A helical minibinder against a Kazal-like domain-containing protein

The starting design was an 87-residue minibinder whose two helices lay against a Kazal-like domain-containing protein from Alteromonadaceae.

Target sequence: MIKHVVIAFFTLLLMACSQASEPLLKADGVCEEPRPEICTMQYDPVCGEVNGELKEYGNACSACGDPELMSYQEGTCPE

Starting design: GRRERLRETRRRLREKRRQLRRMRIMRMIMARILRMMIRHHREHGGPSHEDIEDLMLLRIMHRIMHIVFDAMIRHLERQIRTLRRML

Structure prediction before any mutation:
Amino acid sequence: MIKHVVIAFFTLLLMACSQASEPLLKADGVCEEPRPEICTMQYDPVCGEVNGELKEYGNACSACGDPELMSYQEGTCPE
Amino acid sequence: GRRERLRETRRRLREKRRQLRRMRIMRMIMARILRMMIRHHREHGGPSHEDIEDLMLLRIMHRIMHIVFDAMIRHLERQIRTLRRML
């Protein structure tokens, strides 16, 4: 009895997490491991979503240096 | 244009507010169910090792539920703030 309750509970949590939040930005690029450590100063701006907030980066290399960023949209952040 | 962008931002804001409402309702329902189960086990549970382990498991599940839902709700709240700033 309790084992089925536990399984159902974790199944519901996993489903809730997958539904939790759709990103605010489309993913024009994805950050891959290993993360870049040295980047050029070329300005080719991208916008990333970190913790539900938008952050603007000077280029994709710099954006993917942020360990919290998973993907980015090309161009400056909206507004 | 700017008008189209603001309409899209408002649409996304409504969607995120609906998601937040659903998540808060789900948290409330799951929390209430777990609290009822914990109360039931305290009132009707025997002294067996199995009964004690089940009660401990329910208490842990209740704590995990709050941690997970609170994190998801905080994330949605931040996204809503971000969208509001874009208006």

All structures and binding outcomes described here were computed from models of the complex, and none was measured.

Nonpolar side chains from both binder helices covered a largely hydrophobic target helix, from I2 through F9 and L13 to A20. Beyond it, the binder met target loops around E22, L24, N51 and G52, mixing packing with hydrogen bonds to their backbone. Each trial made one or two swaps in the best design so far.

The first trial made the swap M72L in the binder's second helix, where methionine rested against target A16, C17 and A20. Computed binding went up, and the swap was kept. Leucine touched the same residues, so the contacts alone did not explain the gain. Its branched, less flexible side chain may have fitted this patch of small residues more snugly.

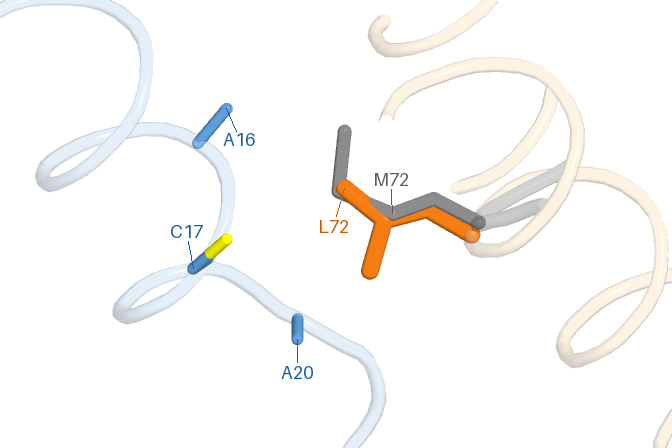
M72L is shown with the old side chain in gray, the new one in orange, and target A16, C17 and A20 in blue. These views use one predicted model apiece and draw its polar contacts as dashes; only those that persist from model to model count as bonds in the text.

Next, M23R and M26E replaced two first-helix methionines that both touched target A16. The modelled interface deteriorated, and the pair was dropped. R23 stayed against A16 and hydrogen-bonded to the backbone of target A16 and Q19, while E26 found no lasting partner. Binder F69 also lost target L13 and A16, and binder L72 lost C17. Charges beside the hydrophobic helix probably disturbed the packing, though neither swap could be blamed individually.

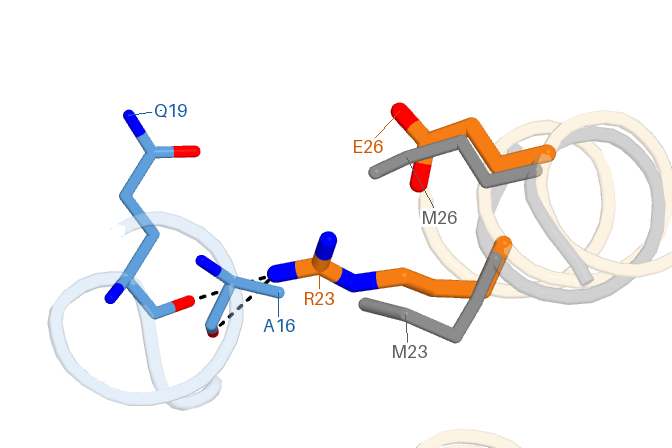
M23R and M26E are shown with target A16 and Q19.

M61S altered a second-helix methionine that spanned target V5, V6 and F9. Predicted affinity was lower, so methionine stayed. Serine only grazed target V6, F9 and F10, and binder I64 shifted from F9 to F10. A short polar side chain presumably could not cover the same nonpolar surface.

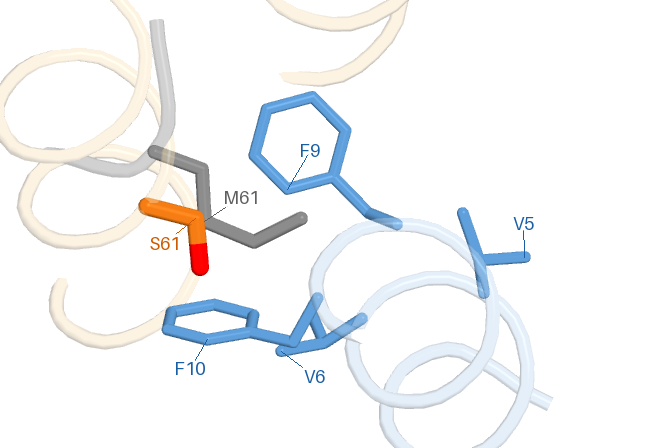
M61S is shown with target V5, V6, F9 and F10.

One turn along, M65A replaced a methionine lying against target F9. Computed binding was essentially unchanged, and the swap was not adopted from this trial. Alanine still reached F9, which suggested that a long side chain was unnecessary here. Farther away, binder M86 lost its contact with target E79.

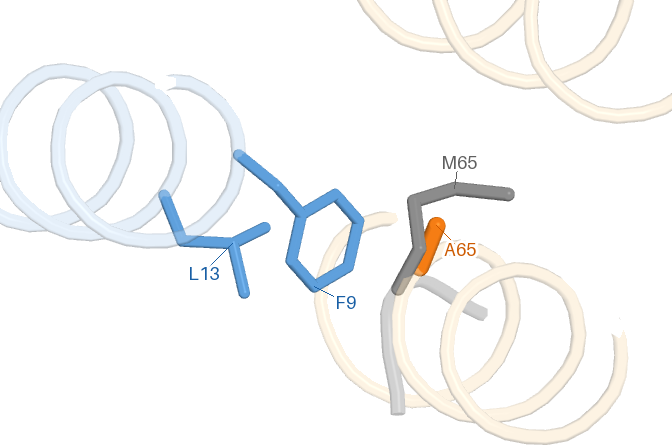
M65A is shown with target F9 and L13.

F69Y added a hydroxyl to a second-helix ring that sat on target L13 and A16. The variant scored about level with the best design so far, and phenylalanine remained. Tyrosine kept both contacts, so the ring apparently served equally well with or without the hydroxyl.

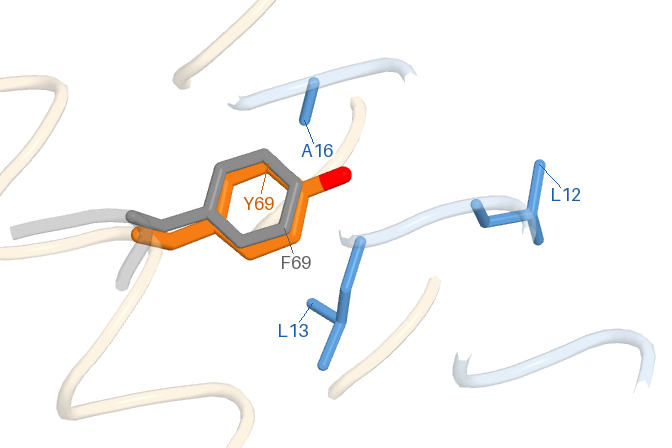
F69Y is shown with target L12, L13 and A16.

Near the end of the second helix, R85M replaced an arginine that only brushed target E53. Predicted affinity hardly moved, and the swap was left out. Methionine made a similarly faint contact with target E79, consistent with a position on the margin of the interface.

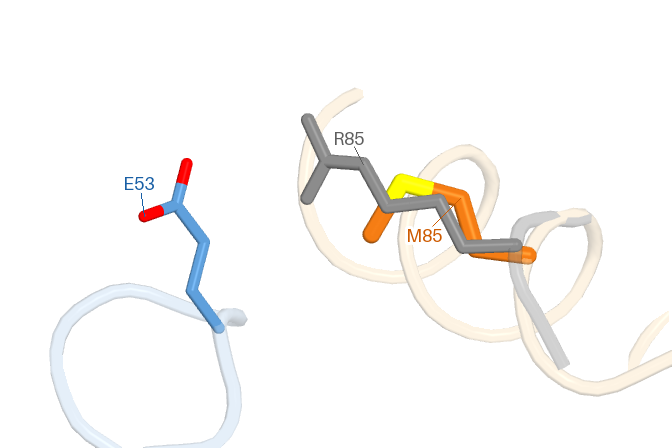
R85M is shown with target E53.

M26F put an aromatic ring in place of the first-helix methionine that touched target A16. The modelled interface was about as good as before, and M26 was retained. Phenylalanine reached target L12 as well as A16, and binder Q19 gained a hydrogen bond to target E22. These added contacts brought no evident benefit.

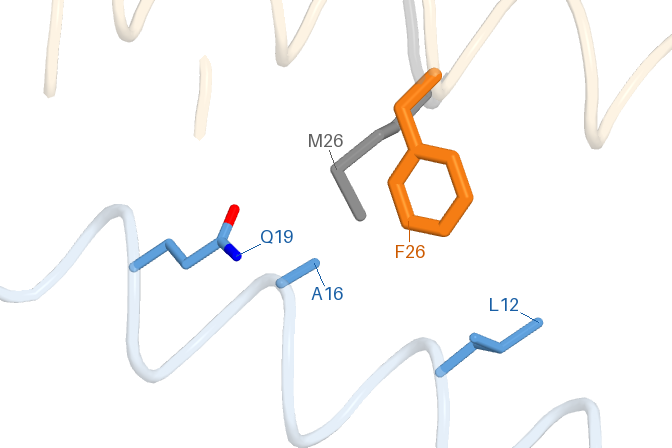
M26F is shown with target L12, A16 and Q19.

L57M exchanged a second-helix leucine that leaned on target V6. Computed binding held steady, so leucine stayed. Methionine met the same valine, and the two similarly sized nonpolar side chains seemed interchangeable there.

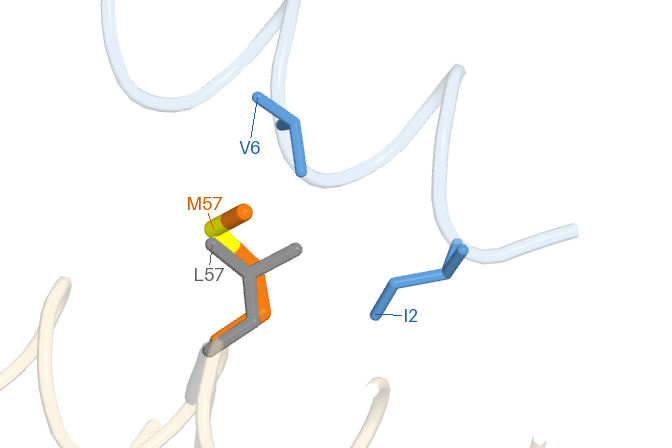
L57M is shown with target I2 and V6.

Q79H changed a second-helix residue facing the target loops. The glutamine hydrogen-bonded to target E49 and the backbone of E22, and lay against L24 and G52. This variant scored below the best design so far and was discarded. Histidine kept the bond to E49 and touched P23, L24, E49 and G52, but the backbone bond was gone. Elsewhere, binder R12 gained packing against target L24, while binder H75 lost N51. Glutamine's flexible amide could probably satisfy both polar partners in a way that the rigid ring could not.

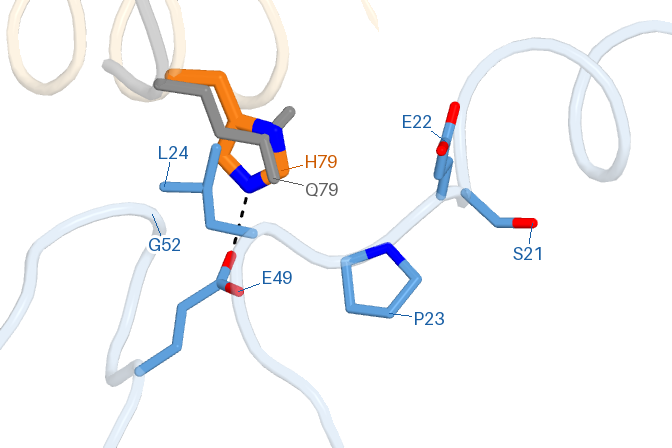
Q79H is shown with target S21, E22, P23, L24, E49 and G52.

I64V trimmed one carbon from a second-helix isoleucine beside target F9. Predicted affinity was much the same, and the swap was set aside. Valine still met F9, suggesting that the extra carbon contributed little.

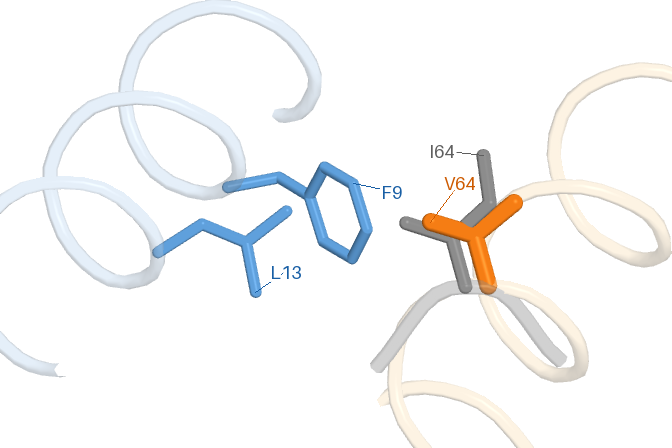
I64V is shown with target F9 and L13.

L72K replaced the binder leucine that covered target A16, C17 and A20. Computed binding went down, and leucine was retained. Lysine held on to C17 alone. Its charged tip, which is costly to remove from water, likely suited this nonpolar patch poorly.

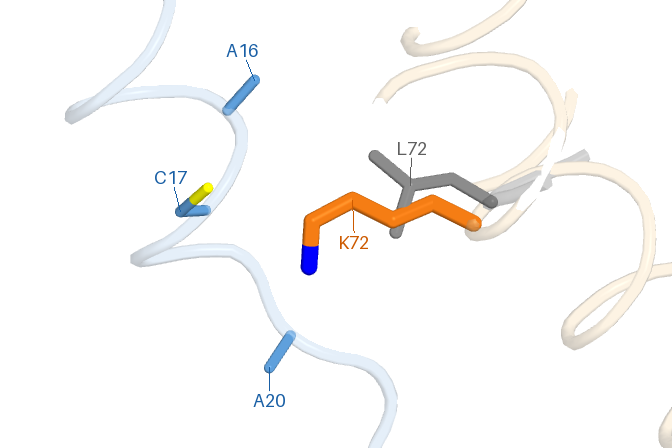
L72K is shown with target A16, C17 and A20.

In the first helix, R12Q replaced an arginine that, in the best design so far, made only glancing contact with target P23 and L24. The modelled interface improved, and the swap was carried forward alongside M72L. Glutamine hydrogen-bonded to the backbone of L24. Arginine had made such a bond in the starting design, so the shorter, neutral side chain may simply have held it more reliably.

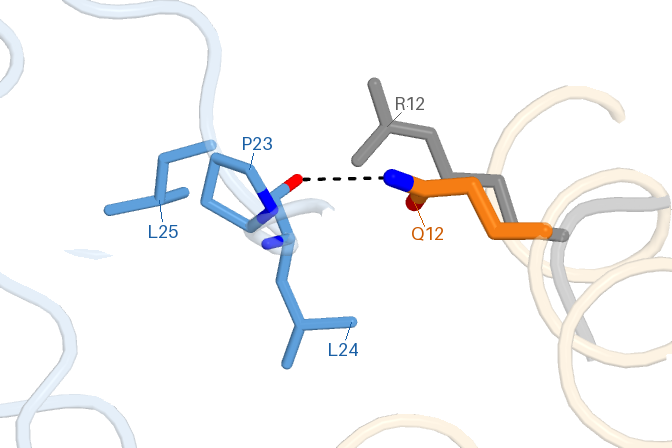
R12Q is shown with target P23, L24 and L25.

I64W and V68Y together placed aromatic rings on the second helix, where isoleucine had touched target F9 and valine had touched target L13. Predicted affinity was lower, and neither was kept. Y68 lay against L13 and C17 and hydrogen-bonded to their backbone, but W64 made no stable contact, and binder L72 lost target A16. The added bulk may have disrupted the fit between the helices, although the trial did not separate the two swaps.

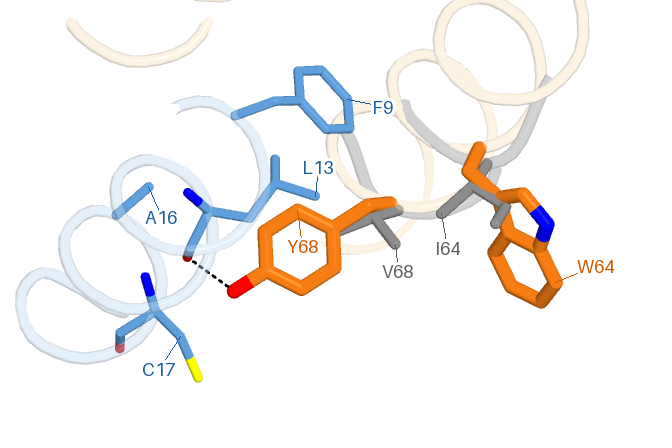
V68Y and I64W are shown with target F9, L13, A16 and C17.

Another second-helix pair was R78K and R85L. R78 had rested on target N51 and G52 and hydrogen-bonded to the N51 backbone, whereas R85 had skimmed target E53 and E79. Computed binding showed no real change, and both arginines stayed. K78 only brushed N51, G52 and E53, and L85 had no persistent contact. The lost bond was perhaps exposed enough for water to replace it at little cost.

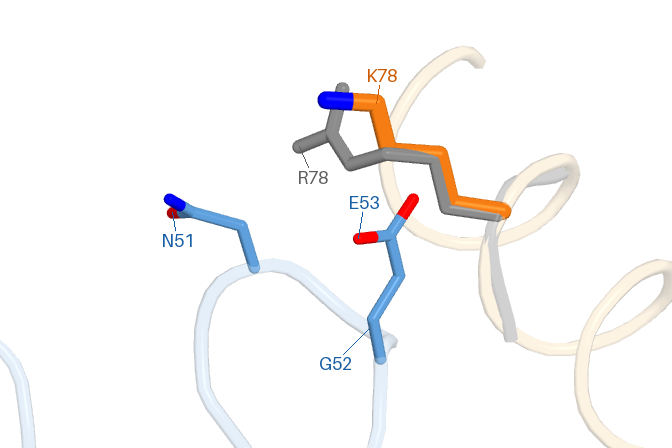
R78K is shown with target N51, G52 and E53.

K16F replaced a first-helix lysine that donated a hydrogen bond to the backbone of target E22. The modelled interface deteriorated, so lysine remained. Phenylalanine lay across target S21, E22 and L24, and binder Q79 gained a bond to S21, but binder L72 lost target A20. The ring could not supply the backbone bond, and its packing on a partly polar stretch apparently did not make up for the losses.

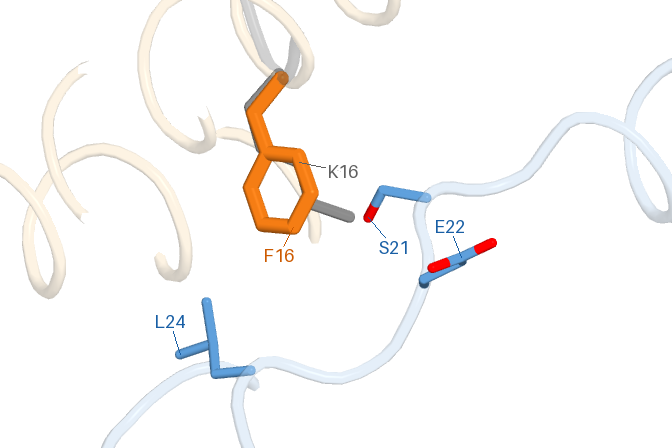
K16F is shown with target S21, E22 and L24.

L72A shortened the binder side chain that lay over target A16, C17 and A20. The variant scored below the best design so far and was dropped. Alanine retained only a faint contact with A20. Together with the lysine result, this suggested that the position needed both nonpolar character and enough size to span the patch.

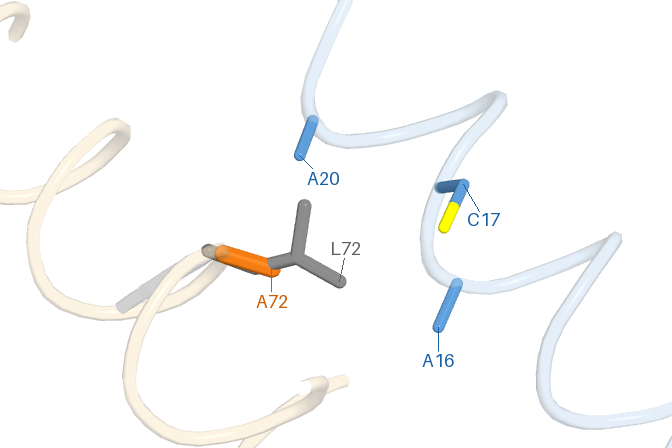
L72A is shown with target A16, C17 and A20.

D54E lengthened an acidic residue early in the second helix, next to target I2. Predicted affinity stayed about where it was, and aspartate was retained. Glutamate had no consistent contact with the target, implying that the contact between aspartate and I2 had been worth little.

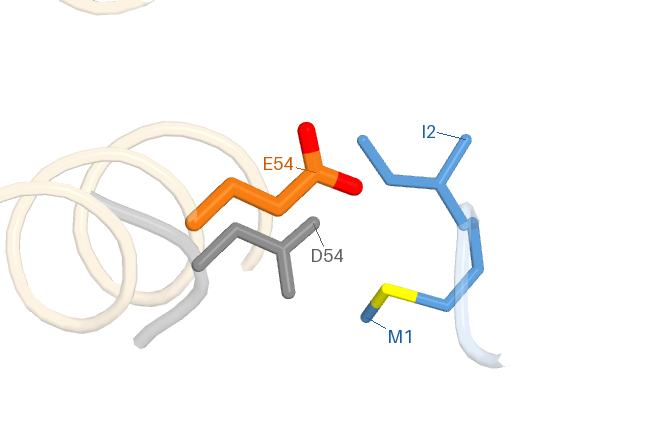
D54E is shown with target M1 and I2.

E15R was then combined with M65A. In the first helix, E15 had no lasting contact, though in the starting design it had been near target E22. In the second, M65 lay against target F9. Computed binding went up, and both swaps were kept. R15 formed a salt bridge with E22, binder Q19 gained a hydrogen bond to the same glutamate, and A65 still touched F9. Since M65A alone had made no clear difference in an earlier design, the likelier source of the gain was E15R, which offered E22 an opposite charge in place of a like one.

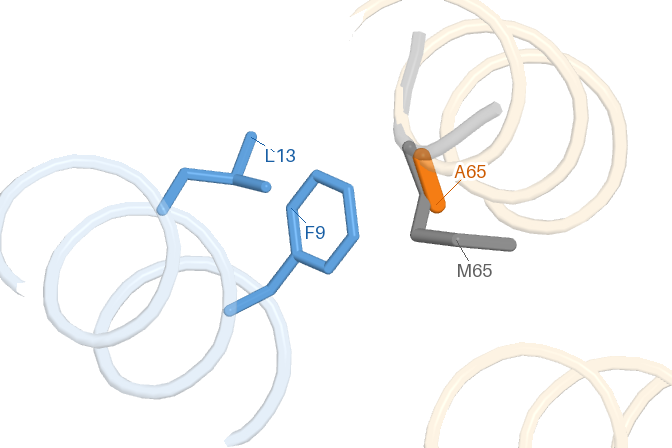
M65A is shown with target F9 and L13.

The best design overall carried R12Q, E15R, M65A and M72L. It scored far above the starting design, and its interface was predicted with confidence.

Final design: GRRERLRETRRQLRRKRRQLRRMRIMRMIMARILRMMIRHHREHGGPSHEDIEDLMLLRIMHRIAHIVFDALIRHLERQIRTLRRML

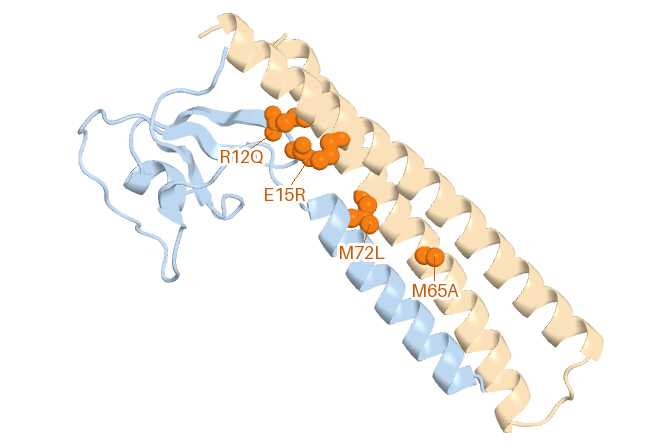
The whole final complex is shown with the target in pale blue, the binder in pale orange, and the side chains that differ from the start as orange spheres.

Along the target helix, the predictions favored well-fitted nonpolar side chains: a long one at binder position 61 over target V5, V6 and F9, and leucine at 72 over A16, C17 and A20. Binder positions 26, 57, 64 and 69 tolerated conservative swaps, and alanine sufficed at 65. At the target loops, the predictions favored specific polar partners, with binder Q12 bonding to the L24 backbone, binder K16 and Q79 bonding to the E22 backbone, and probably a positive charge at 15 facing E22. Binder positions 54, 78 and 85 were indifferent to the swaps tried.

The changes to avoid, by the same predictions, were serine at 61, a small or charged residue at 72, paired charges at 23 and 26, paired large aromatics at 64 and 68, and rings at 16 or 79 that traded a backbone hydrogen bond for broader packing.